The target is a putative transcriptional regulator from Chromatiaceae, possibly a single domain of it.

Target sequence: MKPTYRLVRLAEGMGRTGLGRSAFYAAISDGFLPKPVKLGRASAWPEHELDSVVAAMIRGDSPELLRDLVRRLHAERAHCGRDIAMPG

Starting minibinder sequence: MSSAAEIILRRVLRRLRRLEALVRRRGSMSESERRSMLIWIEWMRERAEEAARRGDTAELRRIMRFVERLLRDFEEQ

The predicted pose of the binder on its target:
């Protein structure tokens, strides 16, 4: 069974992170939260990406580790819903 | 720890304590929102203490700006 993906809008994203609007976007700019997916004029965030960041913060991950996580989450978007075979 | 980093750390920690007090007393905040904000506050405290230990005043100032944005957002609600 493939995992189910859910996108959340700004208000839910703010609620999940506890951040107000200004801080939410500042966290994105600082590399601590993933950038939105654009759906026309709308912005949305993959639920699992926001949850991964919160989990990393609960673990006490350093800023560098958190930025690394966000970079990986962005890279994974290109392969969302696809199987990635190892060559060879 | 350098005295510049210590001074900035004290300012950051004072703002975090103020933010935490506001978060714990805001009756209109959902439990989920409160829990998430408290996670951010703890994370920032740890990061500020680590930055101060290595004398990283640039990182401390970045943390300060982020905390000030959180406080401003709370004051606008």

All structures and changes in binding described here are computed, not measured.

## Mutant 1

What happens when the binder's Trp40, in helix 2, changes to Met? Predicted binding is reduced relative to the starting design, which remains the reference. Trp40 hydrogen-bonds to the target's Thr17 backbone and lies against Thr17, Leu19, Leu33 and Met57. The mutant cannot be placed reliably, probably because Met lacks both the broad ring and its NH donor.

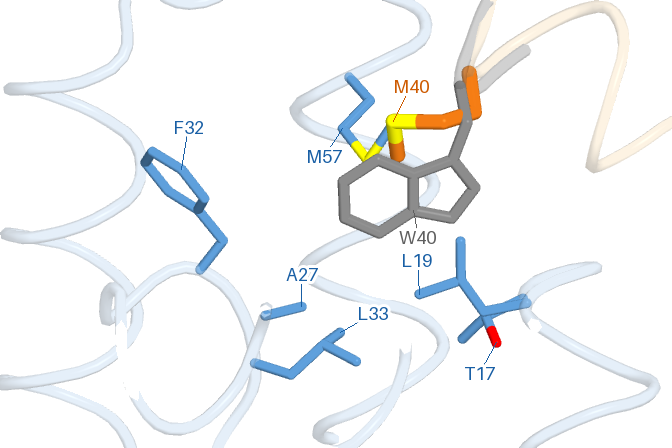
Trp40 to Met, overlaid on the reference pose near target Thr17, Leu19 and Met57, with the old side chain gray, the new orange and the target blue. These views use one predicted model apiece and draw its polar contacts as dashes; the text counts only contacts that most of the models share.

## Mutant 2

How does the binder fare with Met37 to Val, Arg69 to Asn, Leu70 to Lys and Asp73 to Phe? It scores below the reference. The original residues touch the target from Gly18 to Ala26, and the mutant's position is uncertain. Putting a charge beside target Leu19 and removing Asp73's hydrogen bonds are plausible costs, but neither is isolated.

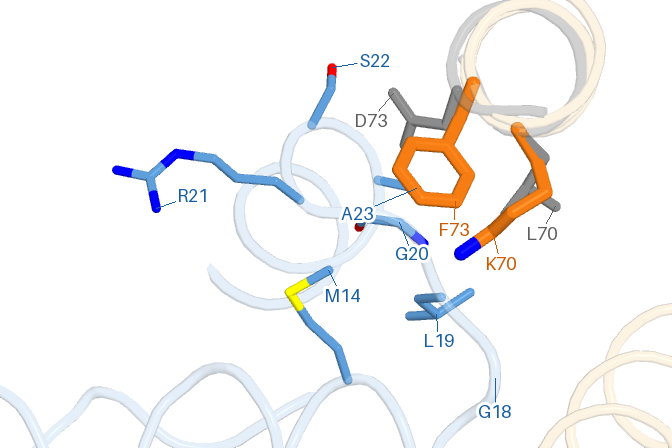
Leu70 to Lys and Asp73 to Phe, overlaid on the reference pose near target Leu19, Ser22 and Ala23.

## Mutant 3

What follows from Glu59 to Gln, Arg69 to Trp and Arg72 to Asp, all in helix 3? The combination is predicted to be deleterious. Arg69 rests on the target's Ala26, while Glu59 and Arg72 only graze its Pro63 and Ser22. No dependable binding arrangement emerges, so the cause is unclear.

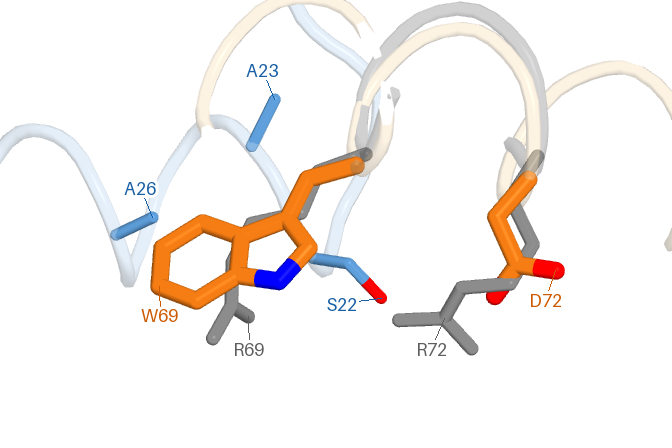
Arg69 to Trp and Arg72 to Asp beside target Ser22, Ala23 and Ala26.

## Mutant 4

And Arg69 to Thr alone? Predicted binding is improved, and this becomes the reference. Where Arg reaches the target's Ala26, Thr settles against Ser22 and Ala23. A compact side chain may fit these small residues more closely.

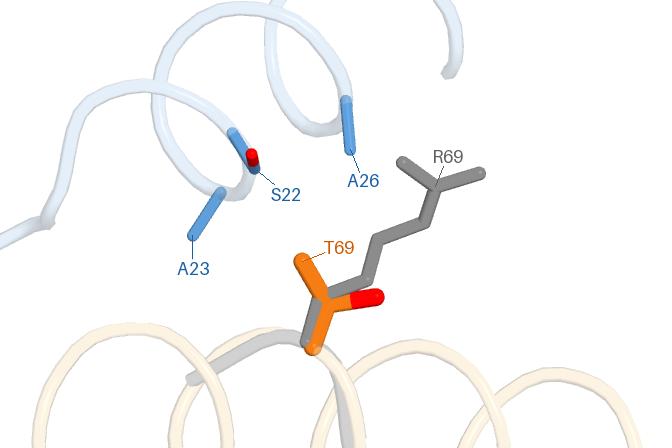
Arg69 to Thr beside target Ser22, Ala23 and Ala26.

## Mutant 5

What does Met37 to Ala do in helix 2? It is predicted to be beneficial and is carried forward. Met touches the target's Gly18 and Leu19; Ala keeps only Gly18, while the binder's Leu70 gains contact with Leu19. The small, helix-favoring residue may let the binder sit closer to this loop.

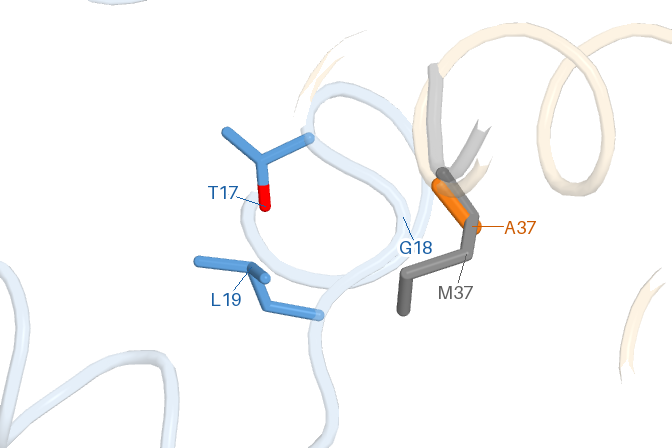
Met37 to Ala beside target Thr17, Gly18 and Leu19.

## Mutant 6

Does Arg47 to His, further along helix 2, matter? Predicted binding is essentially unchanged, so the reference stands. His keeps the contact with target Pro63 but gives up Phe32, suggesting that Arg's extra reach adds little.

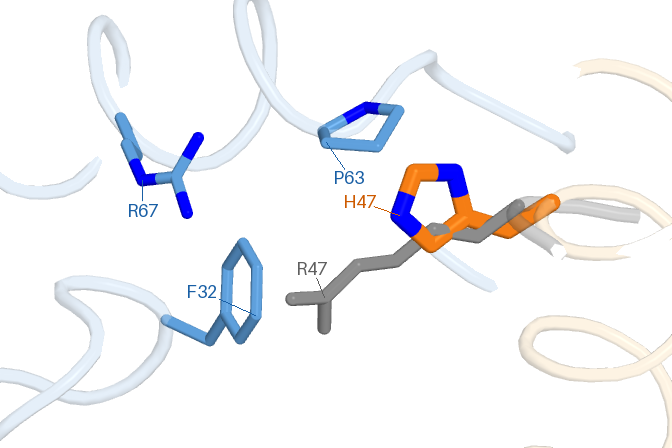
Arg47 to His near target Phe32, Pro63 and Arg67.

## Mutant 7

What if Arg47 to His comes with Ser36 to Ala and Leu70 to Ile? The mutant scores above the reference and replaces it. Ala36 loses Ser's hydrogen bond to the target's Arg16 backbone but still touches Thr17. Ile70 meets target Leu19 and Ala23 as Leu does, and His47 again keeps only Pro63. Since His47 alone is neutral, the other changes probably contribute, although the contacts do not show how.

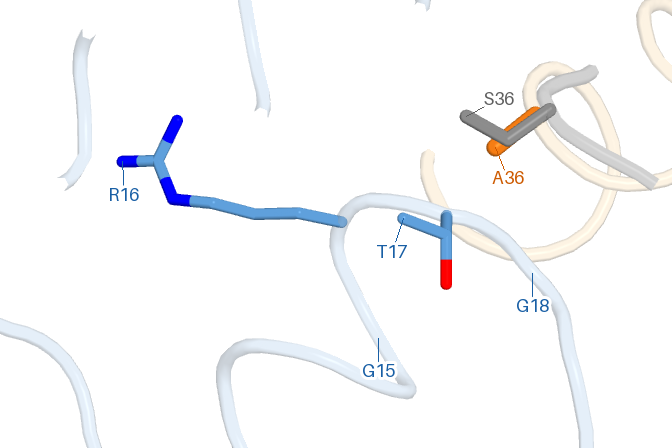
Ser36 to Ala beside target Arg16 and Thr17.

## Mutant 8

How is Glu59 to Met received in helix 3? Predicted binding is reduced, and Glu stays. Glu lightly brushes the target's Pro63 and Arg67, whereas Met finds no lasting partner. The binder's Arg62 gains a salt bridge to target Asp30, but the loss of a negative charge near Arg67 may outweigh it.

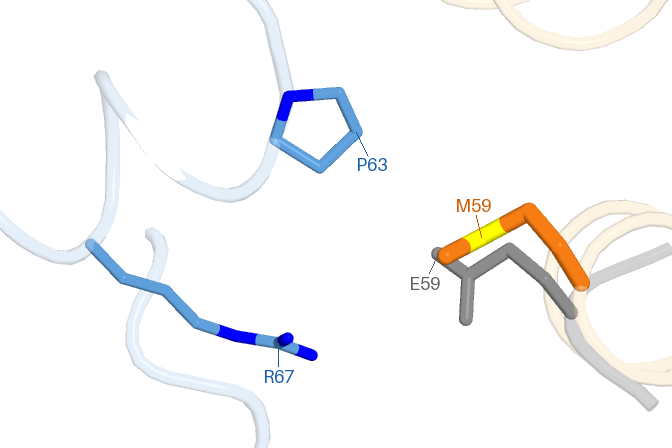
Glu59 to Met near target Pro63 and Arg67.

## Mutant 9

What results from Ala37 to Met, His47 to Arg and Asp73 to Glu? The mutant scores far below the reference. Met37 regains target Leu19, and Arg47 regains Phe32 but brings its positive charge close to the target's Arg67. Glu73 keeps the hydrogen bonds to target Ser22 and loses the one to Ala23's backbone. Undoing the beneficial Ala37 probably hurts, and charge repulsion and the longer acid may add to the cost.

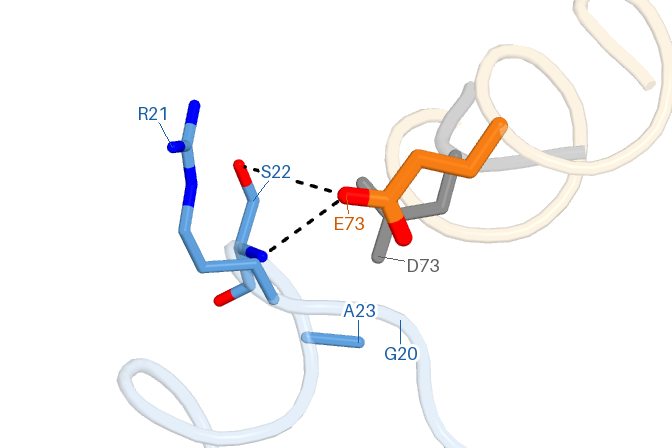
Asp73 to Glu beside target Gly20, Ser22 and Ala23.

## Mutant 10

What is the effect of Ile41 to Val in helix 2? Predicted binding is improved, giving a new reference. Neither residue keeps steady contact with the target, so the interface offers no explanation. A shift in the binder's own packing is possible.

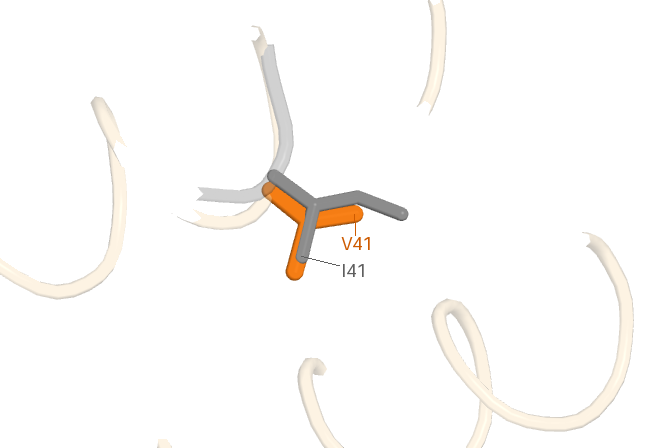
Ile41 to Val, with no target residue close enough to be drawn.

## Mutant 11

How do His47 to Ile, Phe66 to Leu, Ile70 to Trp and Phe74 to Gly act together? They are predicted to be strongly deleterious. Ile47 and Trp70 keep their predecessors' partners, Leu66 trades target Ala27 for Phe32, and Gly74 loses a faint touch on Gly18.

The binder's Trp43 loses target Pro63 and Thr69 loses Ala23, although Trp40 gains Thr17 and Glu59 gains Pro63 and a salt bridge to Arg67. Bulky Trp70 may displace helix 3 and Gly74 may loosen it, but no single change can be blamed.

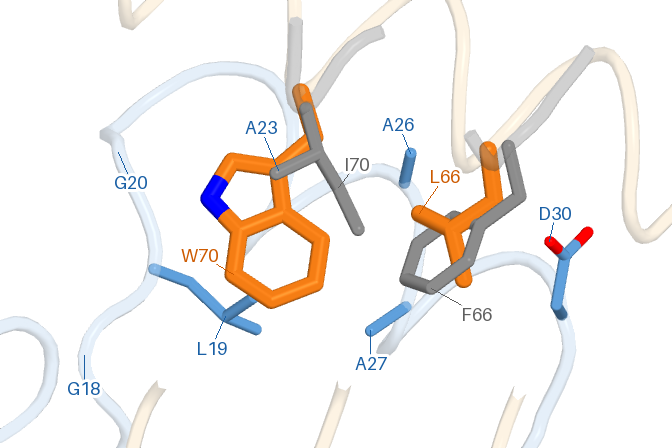
Phe66 to Leu and Ile70 to Trp near target Leu19, Ala23 and Ala27.

## Mutant 12

What does Asp73 to Trp do by itself? Predicted binding is greatly reduced, and the model cannot settle on how the proteins meet. Asp73 lies against target Gly20 and hydrogen-bonds to Ser22 and the backbones of Ser22 and Ala23. These sit at the start of a helix, where free NH groups welcome a carboxylate. Trp presumably both removes this cap and crowds the site.

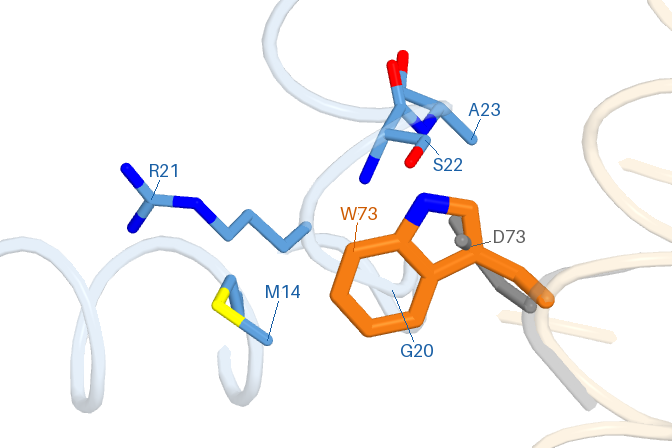
Asp73 to Trp, overlaid on the reference pose near target Gly20, Ser22 and Ala23.

## Mutant 13

What about Asp73 to Gln? This too scores far below the reference. Gln retains a hydrogen bond to target Ser22 but loses those to the backbone. The binder's Phe66 also loses target Ala23, and Arg62 approaches the like-charged Arg67. Polarity alone seems insufficient: taken with the Glu mutant, this suggests that the site suits Asp's short reach as well as its charge.

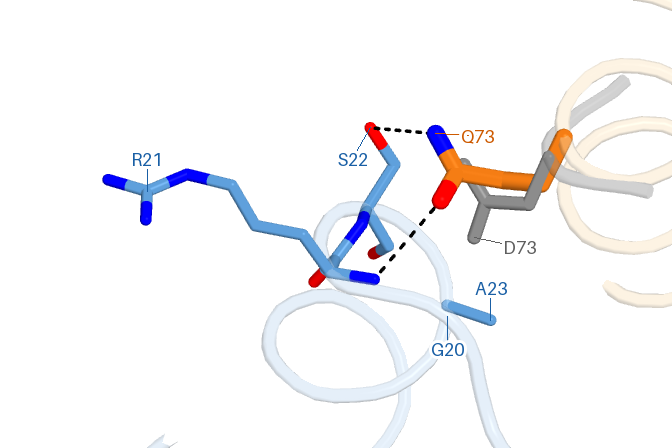
Asp73 to Gln beside target Gly20, Ser22 and Ala23.

## Mutant 14

Where do Trp40 to Leu, Glu59 to Met and Phe66 to Gly leave the binder? Predicted binding is sharply reduced, with no trustworthy placement. The changes remove Trp40's hydrogen bond and hydrophobic ring, the acid near target Arg67, and Phe66's cover over target Ala23, Ala26 and Ala27. Replacing Trp40 or Glu59 alone is already deleterious in the predictions, so several losses may accumulate.

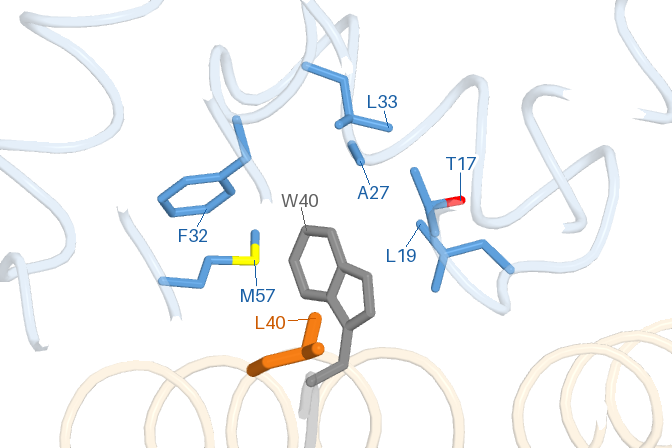
Trp40 to Leu near target Thr17, Leu19, Phe32 and Met57.

## Mutant 15

How does Phe74 to Leu compare, late in helix 3? It is predicted to be neutral, and Phe stays. Phe only skims the target's Gly18 and Leu makes no persistent contact, so this position seems peripheral to the interface.

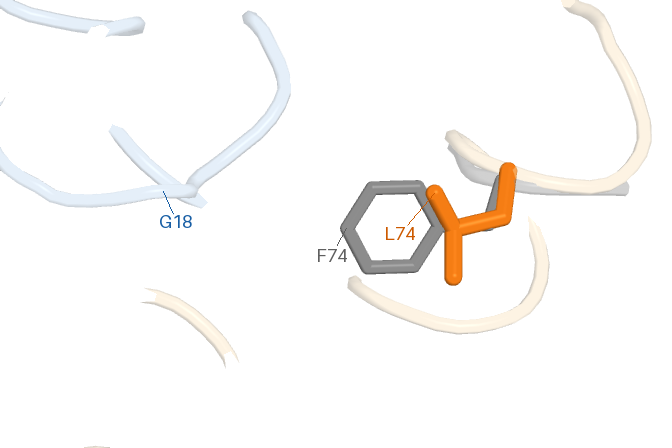
Phe74 to Leu near target Gly18.

## Mutant 16

What comes of Arg10 to Asn, Glu46 to Lys, Arg62 to Thr and Phe66 to Leu? Predicted binding is improved, and all four are kept. Position 10, in helix 1, stays off the target. Lys46 and Thr62 replace residues without steady contacts, reaching target Gly60 and the Asp30–Phe32 patch, respectively. Leu66 gives up target Ala23 and Ala26, keeps Ala27 and adds Phe32.

The binder's Trp43 also gains target Gly60, and His47 now hydrogen-bonds to the backbones of Gly60 and Asp61. Smaller residues at 62 and 66 may allow a closer fit, but the credit cannot be divided. Leu66 also appears in the strongly deleterious mutant 11, so its value remains open.

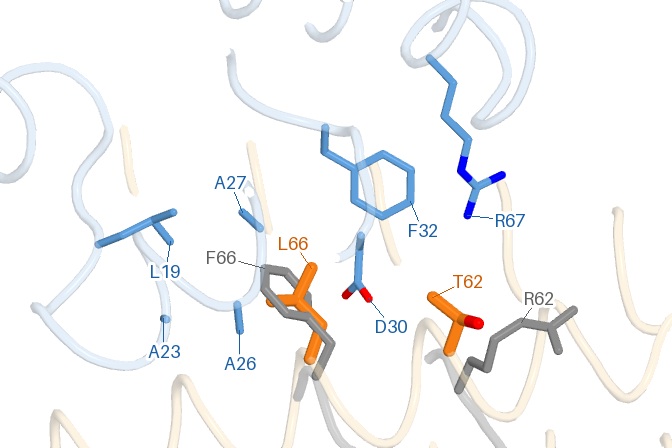
Arg62 to Thr and Phe66 to Leu near target Ala27, Asp30 and Phe32.

## What the predictions favor

Mutant 16 is the best design overall, with a confidently modelled interface and predicted binding far above that of the starting design.

Final sequence: MSSAAEIILNRVLRRLRRLEALVRRRGSMSESERRAALIWVEWMRKHAEEAARRGDTAELRTIMRLVETILRDFEEQ

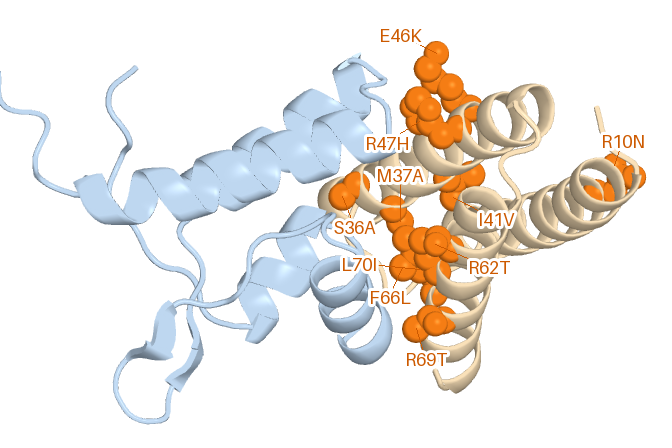
The final complex, with the target pale blue, the binder pale orange and side chains that differ from the start shown as orange spheres.

On binder helix 2, the predictions favor Trp40, which covers the target's Leu19, Phe32, Leu33 and Met57 while hydrogen-bonding to Thr17's backbone. Trp43 and Ile39, never varied, extend this hydrophobic contact toward target Pro63 and Ile58. Small Ala37 suits the target's Gly18 loop, and the best design also has Ala36 beside it and His47 bonding to the Gly60–Asp61 backbone.

On helix 3, they favor Asp73 capping the target helix at Ser22 and Ala23, compact Thr69 nearby, and Glu59, which ends up paired with target Arg67. Medium-sized hydrophobic residues at 66 and 70 and Thr at 62 complete the surface, though these are supported only in combination.

The predictions argue against replacing Trp40 with a smaller aliphatic side chain, lengthening or neutralizing Asp73, and removing Glu59's charge. Less certainly, they disfavor bulk or charge at 70 and Gly within helix 3.